# Designing a minibinder against a cyanobacterial S23 ribosomal protein

The target was the S23 ribosomal protein from Cyanobacteriota, or possibly one domain of it. The binding site was a largely helical surface bordered by loops rich in lysine and arginine.

Target sequence: MSYREQFIWKNRIALAIQCYQLTEHFPKSELYGLTSQIRSSCVSVPSNIAEGYGRKTKTEYIQFLHIALGSLRELDTQLIIAKEVKLANQELFIPVMGEVDRLQGILVSTLQKMKT

Starting minibinder, 72 residues: MTVKQAERRLRRAARRLNRAKDKVEEKVAPDDEDDDDIEFAAAFNPEVQKAAKEFVEALQEFQDVADEELRR

Here is the predicted structure of the unmutated complex.
């Protein structure tokens, strides 16, 4: 991770914590719906990145980054839906969705470079 | 264990992981133009691997504690 991207990448648990804080505002009718789905997706992102660090080969590392990117794209869709149906105050979604966009860009760029 | 306690443990594990990665990145950081080499070099470092395992465990514990609290 470059010094220029250090803050964004090193705060990858911030996304998971922000999603947990955001979903506390959701109605209890979503407990087993979007609340559960968002919490599962947002934890899967940092979990799979960290699992990649435990691997023996570059190919396995890349596979875990792809899984993390997939989870991040799921999270983005879930947040868009939750925002559209107004499950919480609209301002609460702005920083979380901004972080999702930043992390997607970093993962895509990293994976594109590592294919070579 | 409370949600706040689990969050503190998670944040500590995250800081340890970031610090372990910083040590690896400092050894290769003279080339500021290649983020991918820095990230890949961190993946094979034993201290990074140990800190990553502890981070995953702390993250799972946080998820379990926080989800249980929400369901009360």

Binder helix 3 lay along target Tyr20, Val43, Pro46 and Ala50, while helix 1 faced target Arg12, Ile13 and Ile17. An acidic loop led into helix 2, which met target Lys58 and Tyr61. Target Tyr53 sat where the binder's helices converged.

Nothing here was measured: the structures were predicted, and every binding outcome was inferred from them. A script chose the replacements and applied them to the incumbent, the best design at that point. Residues belong to the binder unless marked as the target's.

## Helix 3 and the neighbouring face of helix 1

Trial 1, Q63M, was predicted to weaken binding. Gln63 in helix 3 had rested against target Val43, and with methionine there the binder could not be placed reliably. The polar amide may have suited this spot near target Arg39 and Ser40, although its contact with target Val43 did not explain such sensitivity.

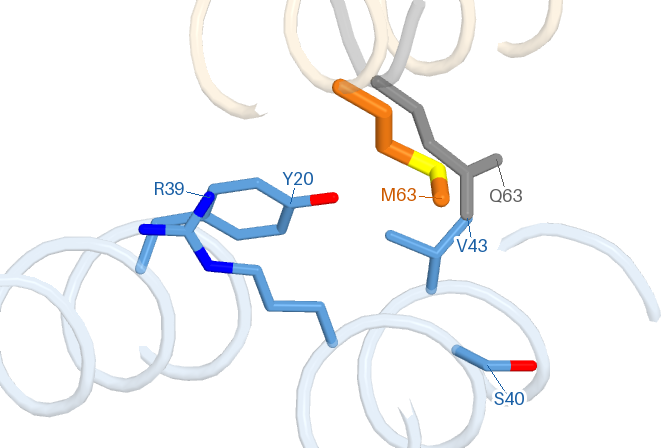
Q63M near target Tyr20, Arg39, Ser40 and Val43, with the old side chain in gray, the new one in orange and target residues in blue. Dashes in these pictures mark polar contacts in a single prediction; only those that persist from model to model count as bonds in the text.

In trial 2, L17I had a neutral predicted effect. Leu17 in helix 1 had no consistent partner, whereas isoleucine reached target Trp9. Elsewhere, Glu25 gained a salt bridge to target Arg4 and Asp36 left target Lys113. The added contacts brought no net benefit, and leucine stayed.

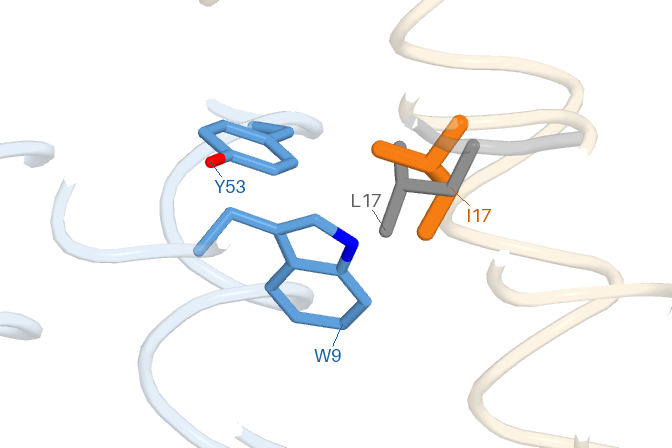
L17I beside target Trp9 and Tyr53.

Trial 3 introduced A52F/A66E and greatly underperformed in silico. These helix 3 alanines had lain directly against the target, Ala52 on its Ala50 and Tyr53, and Ala66 on its Tyr20. No dependable binding pose remained. The larger side chains probably lacked room, though their effects could not be separated.

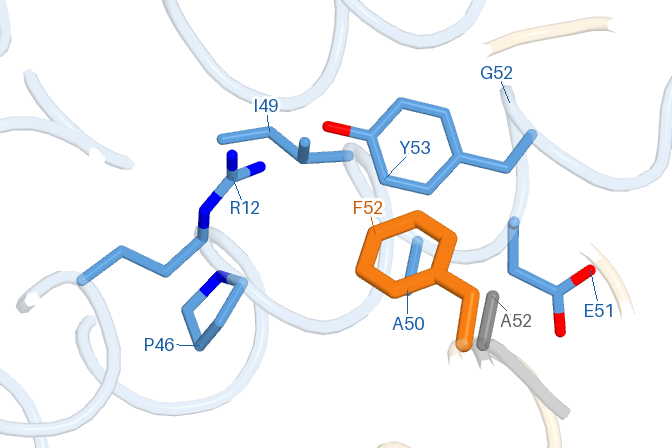
A52F, overlaid on the earlier design's pose, among target Pro46, Ile49, Ala50 and Tyr53.

For D22E/F55V/L59H/L70K, trial 4, the predicted effect was strongly negative. Asp22 in helix 1 had no regular partner, but the others formed a hydrophobic stripe on helix 3: Phe55 met target Ile13, Pro46 and Ala50, Leu59 met target Val43, Pro46 and Ser47, and Leu70 met target Leu31. Shrinking this stripe and making it more polar plausibly explained why the variant found no clear position on the target.

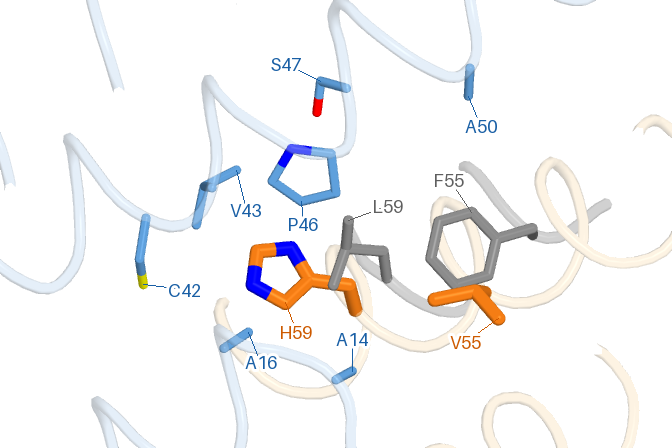
L59H and F55V facing target Val43, Pro46, Ser47 and Ala50.

## Helix 1 and the basic patch

Trial 5, N18D, was predicted to strengthen binding. Asn18 had only grazed target Lys10, while aspartate settled against it. Arg11 also gained contact with target Ile13, and Phe44 with target Arg55. Aspartate adds negative charge with little change in size, which may have suited the surroundings of target Lys10 and Arg12. This variant became the incumbent.

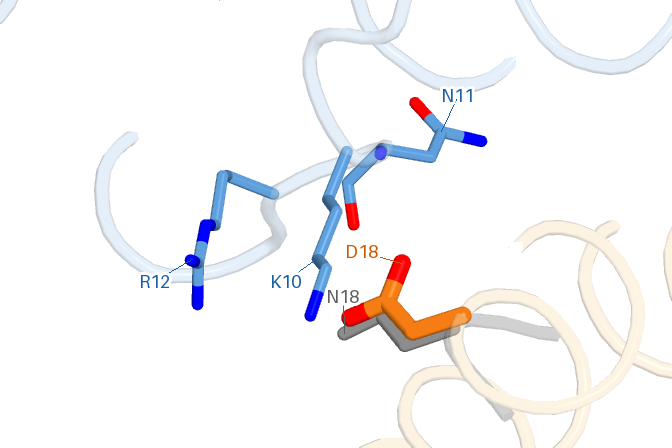
N18D next to target Lys10, Asn11 and Arg12.

With K21E/V56I, trial 6 outperformed the incumbent in silico. Lys21 had started out close to the like charge of target Arg12. Glutamate formed salt bridges with target Arg4 and Arg12 and preserved the hydrogen bond and packing with target Tyr53. In helix 3, Ile56 pressed against target Ala50 and Glu51, which valine had scarcely reached. Either the charge reversal or the fuller packing could have helped, and both replacements were carried forward.

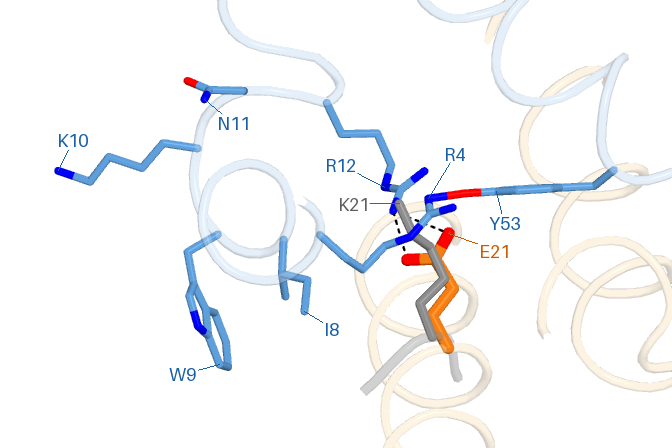
K21E among target Arg4, Trp9, Arg12 and Tyr53.

## The acidic loop, helix 2 and the surroundings of target Tyr53

D36G in trial 7 left predicted binding about the same. In the incumbent, this loop aspartate formed a salt bridge with target Lys58 and touched target Met114. Glycine did neither, suggesting that those contacts contributed little. The replacement was not kept.

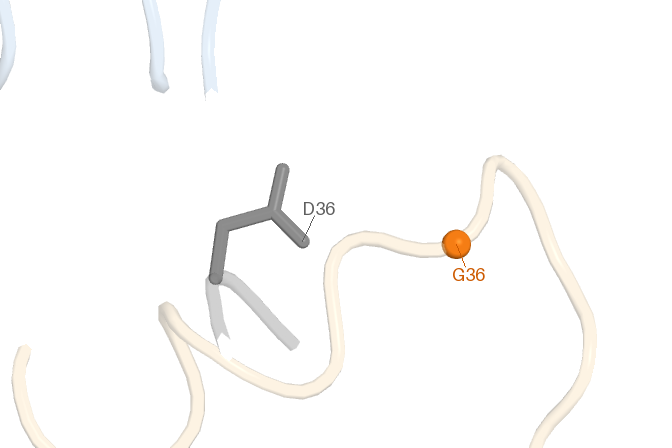
D36G, with the old binder overlaid on the new pose and no target residue near enough to draw.

Trial 8, D37M/F40W, matched the incumbent in silico. Neither residue at position 37 of helix 2 engaged the target consistently, and Trp40 lay against target Thr57 and Lys58 just as phenylalanine had. The larger ring found no new partner, and the incumbent stood.

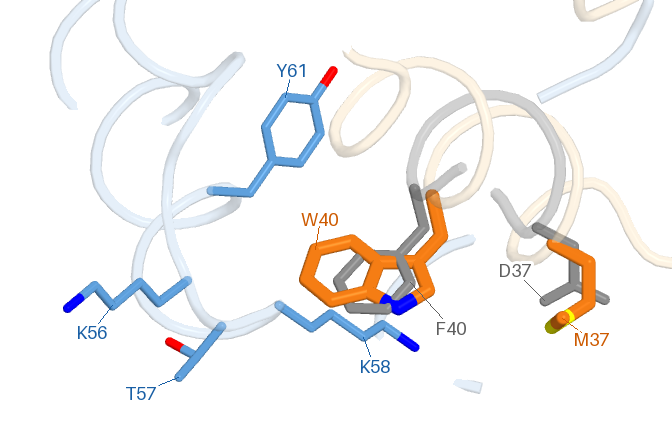
F40W and D37M with target Lys56, Thr57, Lys58 and Tyr61.

The predicted effect of E21Q/E39D, trial 9, was neutral. Gln21 gave up the salt bridges but hydrogen-bonded to target Arg12 and Tyr53. In helix 2, the shorter Asp39 lost the hydrogen bond to target Tyr61. Neither that bond nor a full negative charge at position 21 appeared essential, although opposing effects could have cancelled.

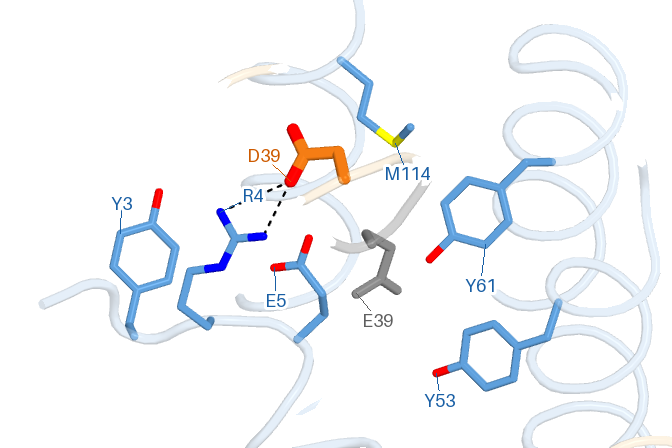
E39D near target Tyr3, Tyr53, Tyr61 and Met114.

Trial 10 made E21L, which underperformed in silico. Leucine packed against target Trp9 and Tyr53 but could supply neither the salt bridges nor the hydrogen bond of glutamate. Asp18 also lost the salt bridge it had by then formed with target Arg12. Together with the glutamine result, this suggested that position 21 needed a hydrogen-bond acceptor more than hydrophobic surface.

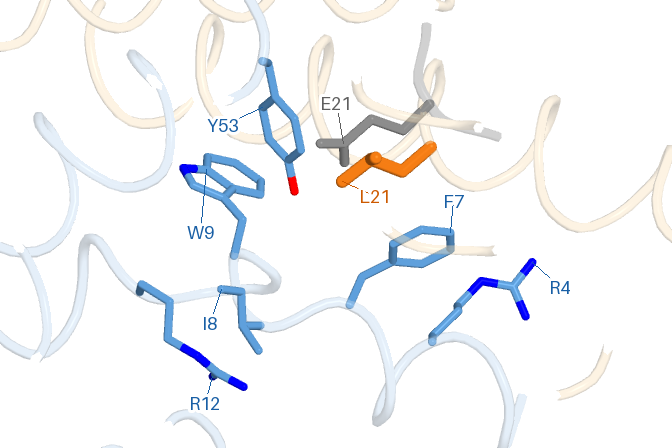
E21L surrounded by target Arg4, Trp9, Arg12 and Tyr53.

## The flanks at target Tyr20 and Tyr61

In trial 11, R11Y/D22F/D67W/R71D was predicted to weaken binding. Asp67 in helix 3 had held a hydrogen bond to target Tyr20 and a salt bridge to target Arg39, while tryptophan instead lay on target Leu31 and Tyr32. Asp71 exchanged arginine's packing on those same residues for a hydrogen bond to target Tyr32. In helix 1, Tyr11 stayed on target Ile13 and Phe22 reached target Arg4. Losing the polar contacts of Asp67 was a plausible cause, but was not tested alone.

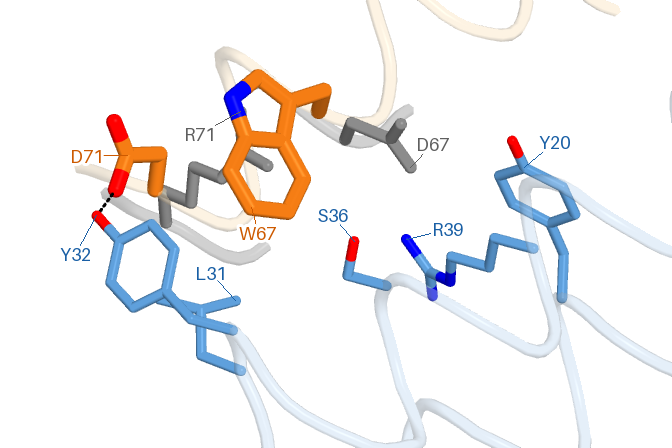
D67W and R71D with target Tyr20, Leu31, Tyr32 and Arg39.

Trial 12 combined E26R/E39P/F40W/F62W, and the predicted effect was positive. Pro39 traded the hydrogen bond to target Tyr61 for packing against target Tyr3 and Tyr61. Proline often fits near the start of a helix and stacks well on aromatic rings. Trp40 added target Tyr61 to phenylalanine's contacts, and Trp62 in helix 3 covered target Ala16 as well as Ile17 and Tyr20. Position 26 in helix 1 remained without a partner.

Broader ring packing probably helped, but no single replacement could be credited, and F40W had shown no benefit in trial 8. All four entered the new incumbent.

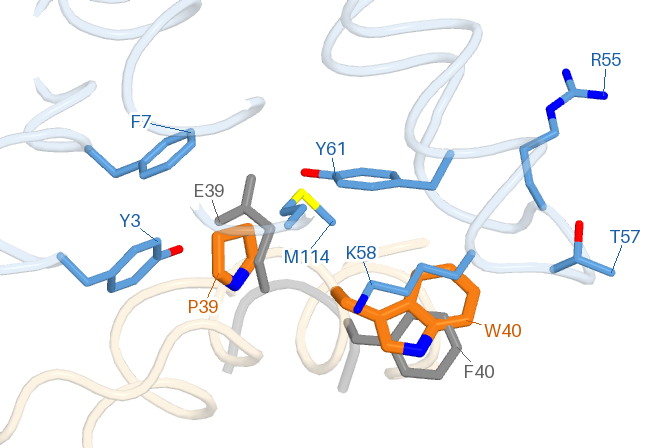
E39P and F40W alongside target Tyr3, Thr57, Lys58 and Tyr61.

D18S/E25Q/D36G/A52G, trial 13, performed about as well as the incumbent in silico. Ser18 replaced the salt bridge to target Arg12 with hydrogen bonds to that residue and the backbone of target Trp9. Gln25 in helix 1 lost hold of target Tyr3 and Arg4, Gly36 left target Lys113, and Gly52 no longer reached target Tyr53. The new bonds may have offset these losses, or the lost contacts may have mattered little. None of the replacements was retained.

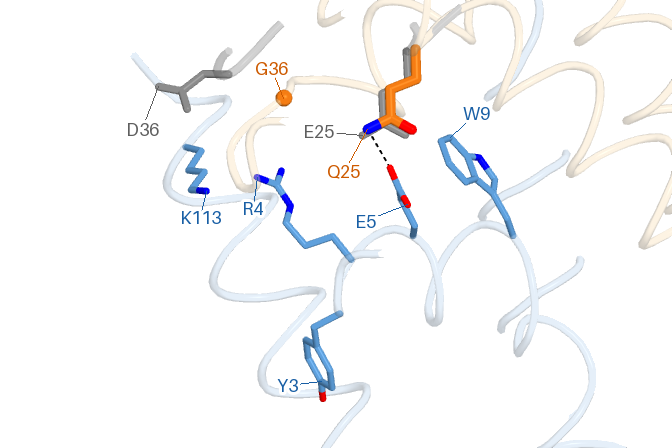
E25Q and D36G with target Tyr3, Arg4, Trp9 and Lys113.

Trial 14 tested D37M alone, with no appreciable change in predicted binding. Asp37 now formed a salt bridge with target Lys58, which methionine removed without adding a contact. As in trial 7, an ion pair with this lysine seemed dispensable, and the incumbent stayed.

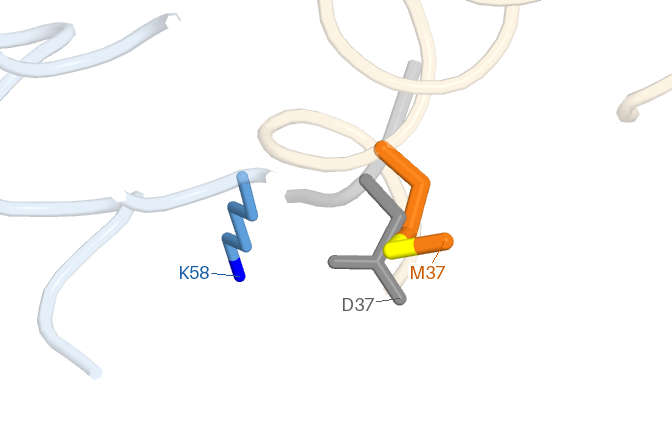
D37M beside target Lys58.

## Around target Val43 and Arg39

R11M/Q63V underperformed in silico in trial 15. Met11 still touched target Ile13 and Val63 still touched target Val43, so the direct contacts offered little explanation. Nearby, however, Asp67 stopped packing against target Tyr20. Valine is a poorer helix former than glutamine and may have disturbed this stretch, though a cost from R11M could not be excluded.

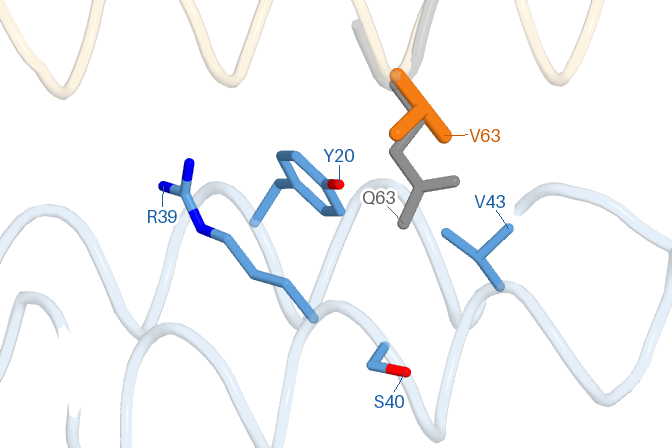
Q63V opposite target Tyr20, Arg39, Ser40 and Val43.

Trial 16, R11V/A42W/Q63Y/L70E, was predicted to weaken binding greatly. Tyr63 spread from target Val43 onto its Arg39 and Ser40, Trp42 in helix 2 closed onto target Tyr53, and Glu70 formed a salt bridge with target Arg39. Meanwhile, Val11 nearly lost target Ile13, and Glu25 no longer packed against target Tyr3 and Arg4. The bulky rings may have shifted the binder, but the contacts did not identify a cause.

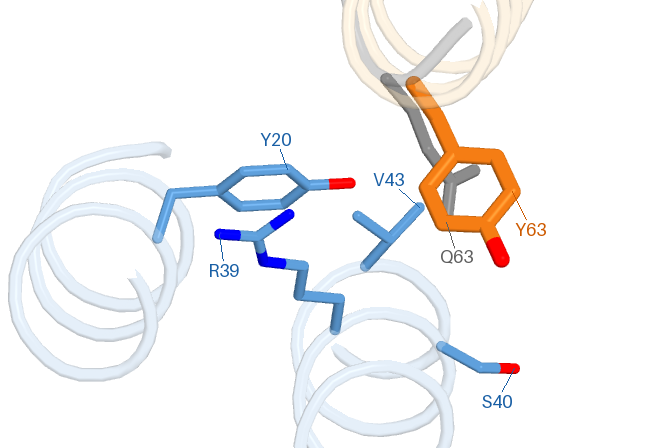
Q63Y with target Tyr20, Arg39, Ser40 and Val43.

For trial 17, Q63D/A66G, the predicted effect was negative. Asp63 kept target Val43 and added a hydrogen bond to target Tyr20, but Gly66 only skimmed that ring where alanine had rested on it. Farther away, Ala43 lost its backbone hydrogen bond with target Gly54. Glycine and aspartate both tend to destabilize the middle of a helix, which, with the lost packing, may have outweighed the new bond.

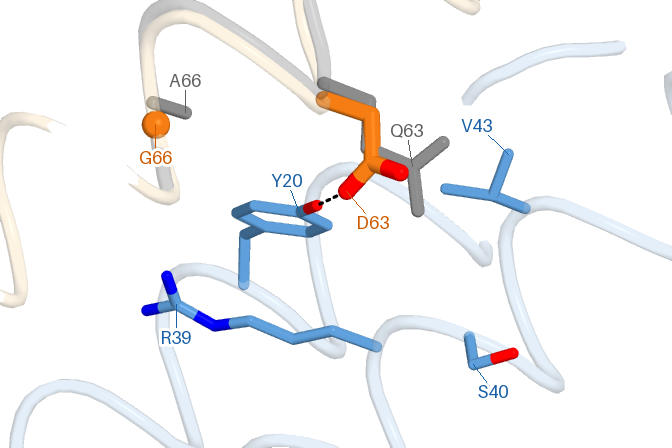
Q63D and A66G near target Tyr20, Arg39, Ser40 and Val43.

## The contacts with target Tyr53 and Leu31

Trial 18, A43S/L70Q, was level with the incumbent in silico. Ser43 in helix 2 preserved alanine's packing on target Tyr53 and Tyr61 and its backbone bond to target Gly54. Gln70 lay against target Leu31 and Arg39 as leucine had. Both positions apparently accepted an uncharged polar residue of similar size, but neither replacement was adopted.

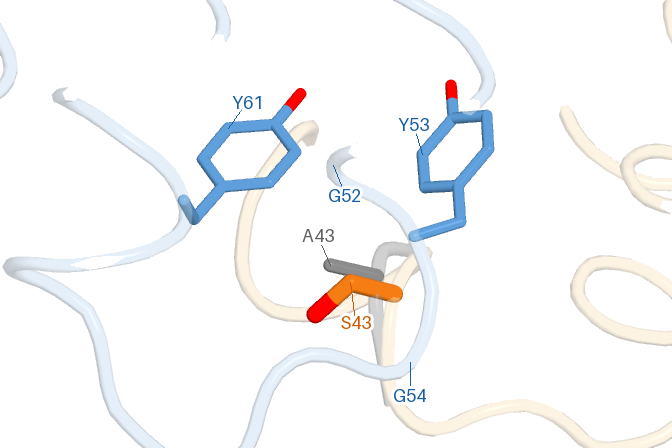
A43S next to target Gly52, Tyr53, Gly54 and Tyr61.

In trial 19, V48G/A52L/A66K/R71N had a strongly negative predicted effect. Along helix 3, Val48 and Ala52 had contacted target Tyr53, Ala66 had met target Tyr20, and Arg71 had covered target Leu31 and Tyr32. The variant yielded no trustworthy pose. As in trial 3, both alanines had been enlarged, so crowding was a likely contributor, perhaps compounded by lost packing at positions 48 and 71.

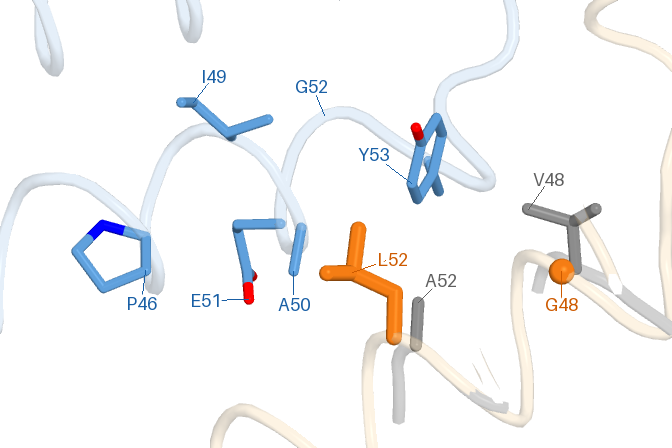
A52L and V48G, overlaid on the earlier design's pose, with target Pro46, Ile49, Ala50 and Tyr53.

## The whole interface

The best design came from trial 12 and carried N18D/K21E/E26R/E39P/F40W/V56I/F62W. It far outperformed the starting design in silico, and its interface was predicted with confidence.

Final sequence: MTVKQAERRLRRAARRLDRAEDKVERKVAPDDEDDDDIPWAAAFNPEVQKAAKEFIEALQEWQDVADEELRR

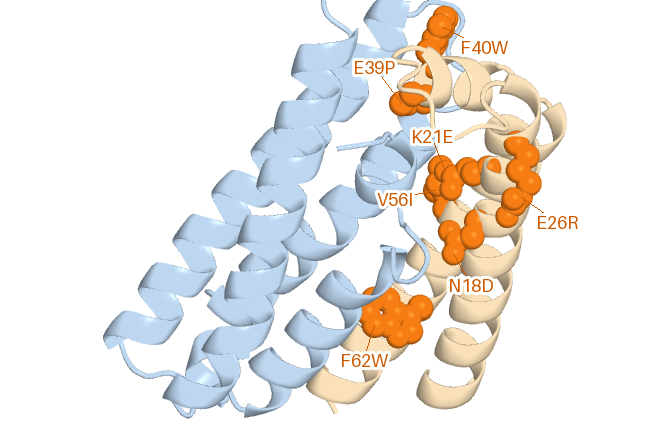
The final complex, with the target in pale blue, the binder in pale orange and side chains that differ from the start as orange spheres.

The predictions favored a closely fitting hydrophobic face on helix 3, with Phe55, Ile56 and Leu59 over the target surface around its Val43, Pro46 and Ala50, and a large aromatic at position 62 beside target Ile17 and Tyr20. Alanine suited positions 52 and 66, with glycine tolerated at 52 in one combination. Every variant that replaced Gln63 fared worse, as did the one that removed Asp67 from target Tyr20 and Arg39, although only Q63M was tested alone.

On helix 1, the models preferred acidic residues at positions 18 and 21, facing the basic patch around target Arg12. Serine at 18 and glutamine at 21 were tolerated in combinations. On helix 2, the favored set placed Pro39, Trp40 and a small residue at 43 around target Tyr61, while the side chains at 36 and 37 mattered little.

The predictions argued against leucine and probably lysine at position 21, against bulk at 52 and 66, and against shrinking or adding polarity to the hydrophobic centre of helix 3. Most of these cautions came from combined replacements, so they applied more firmly to each region than to any single residue.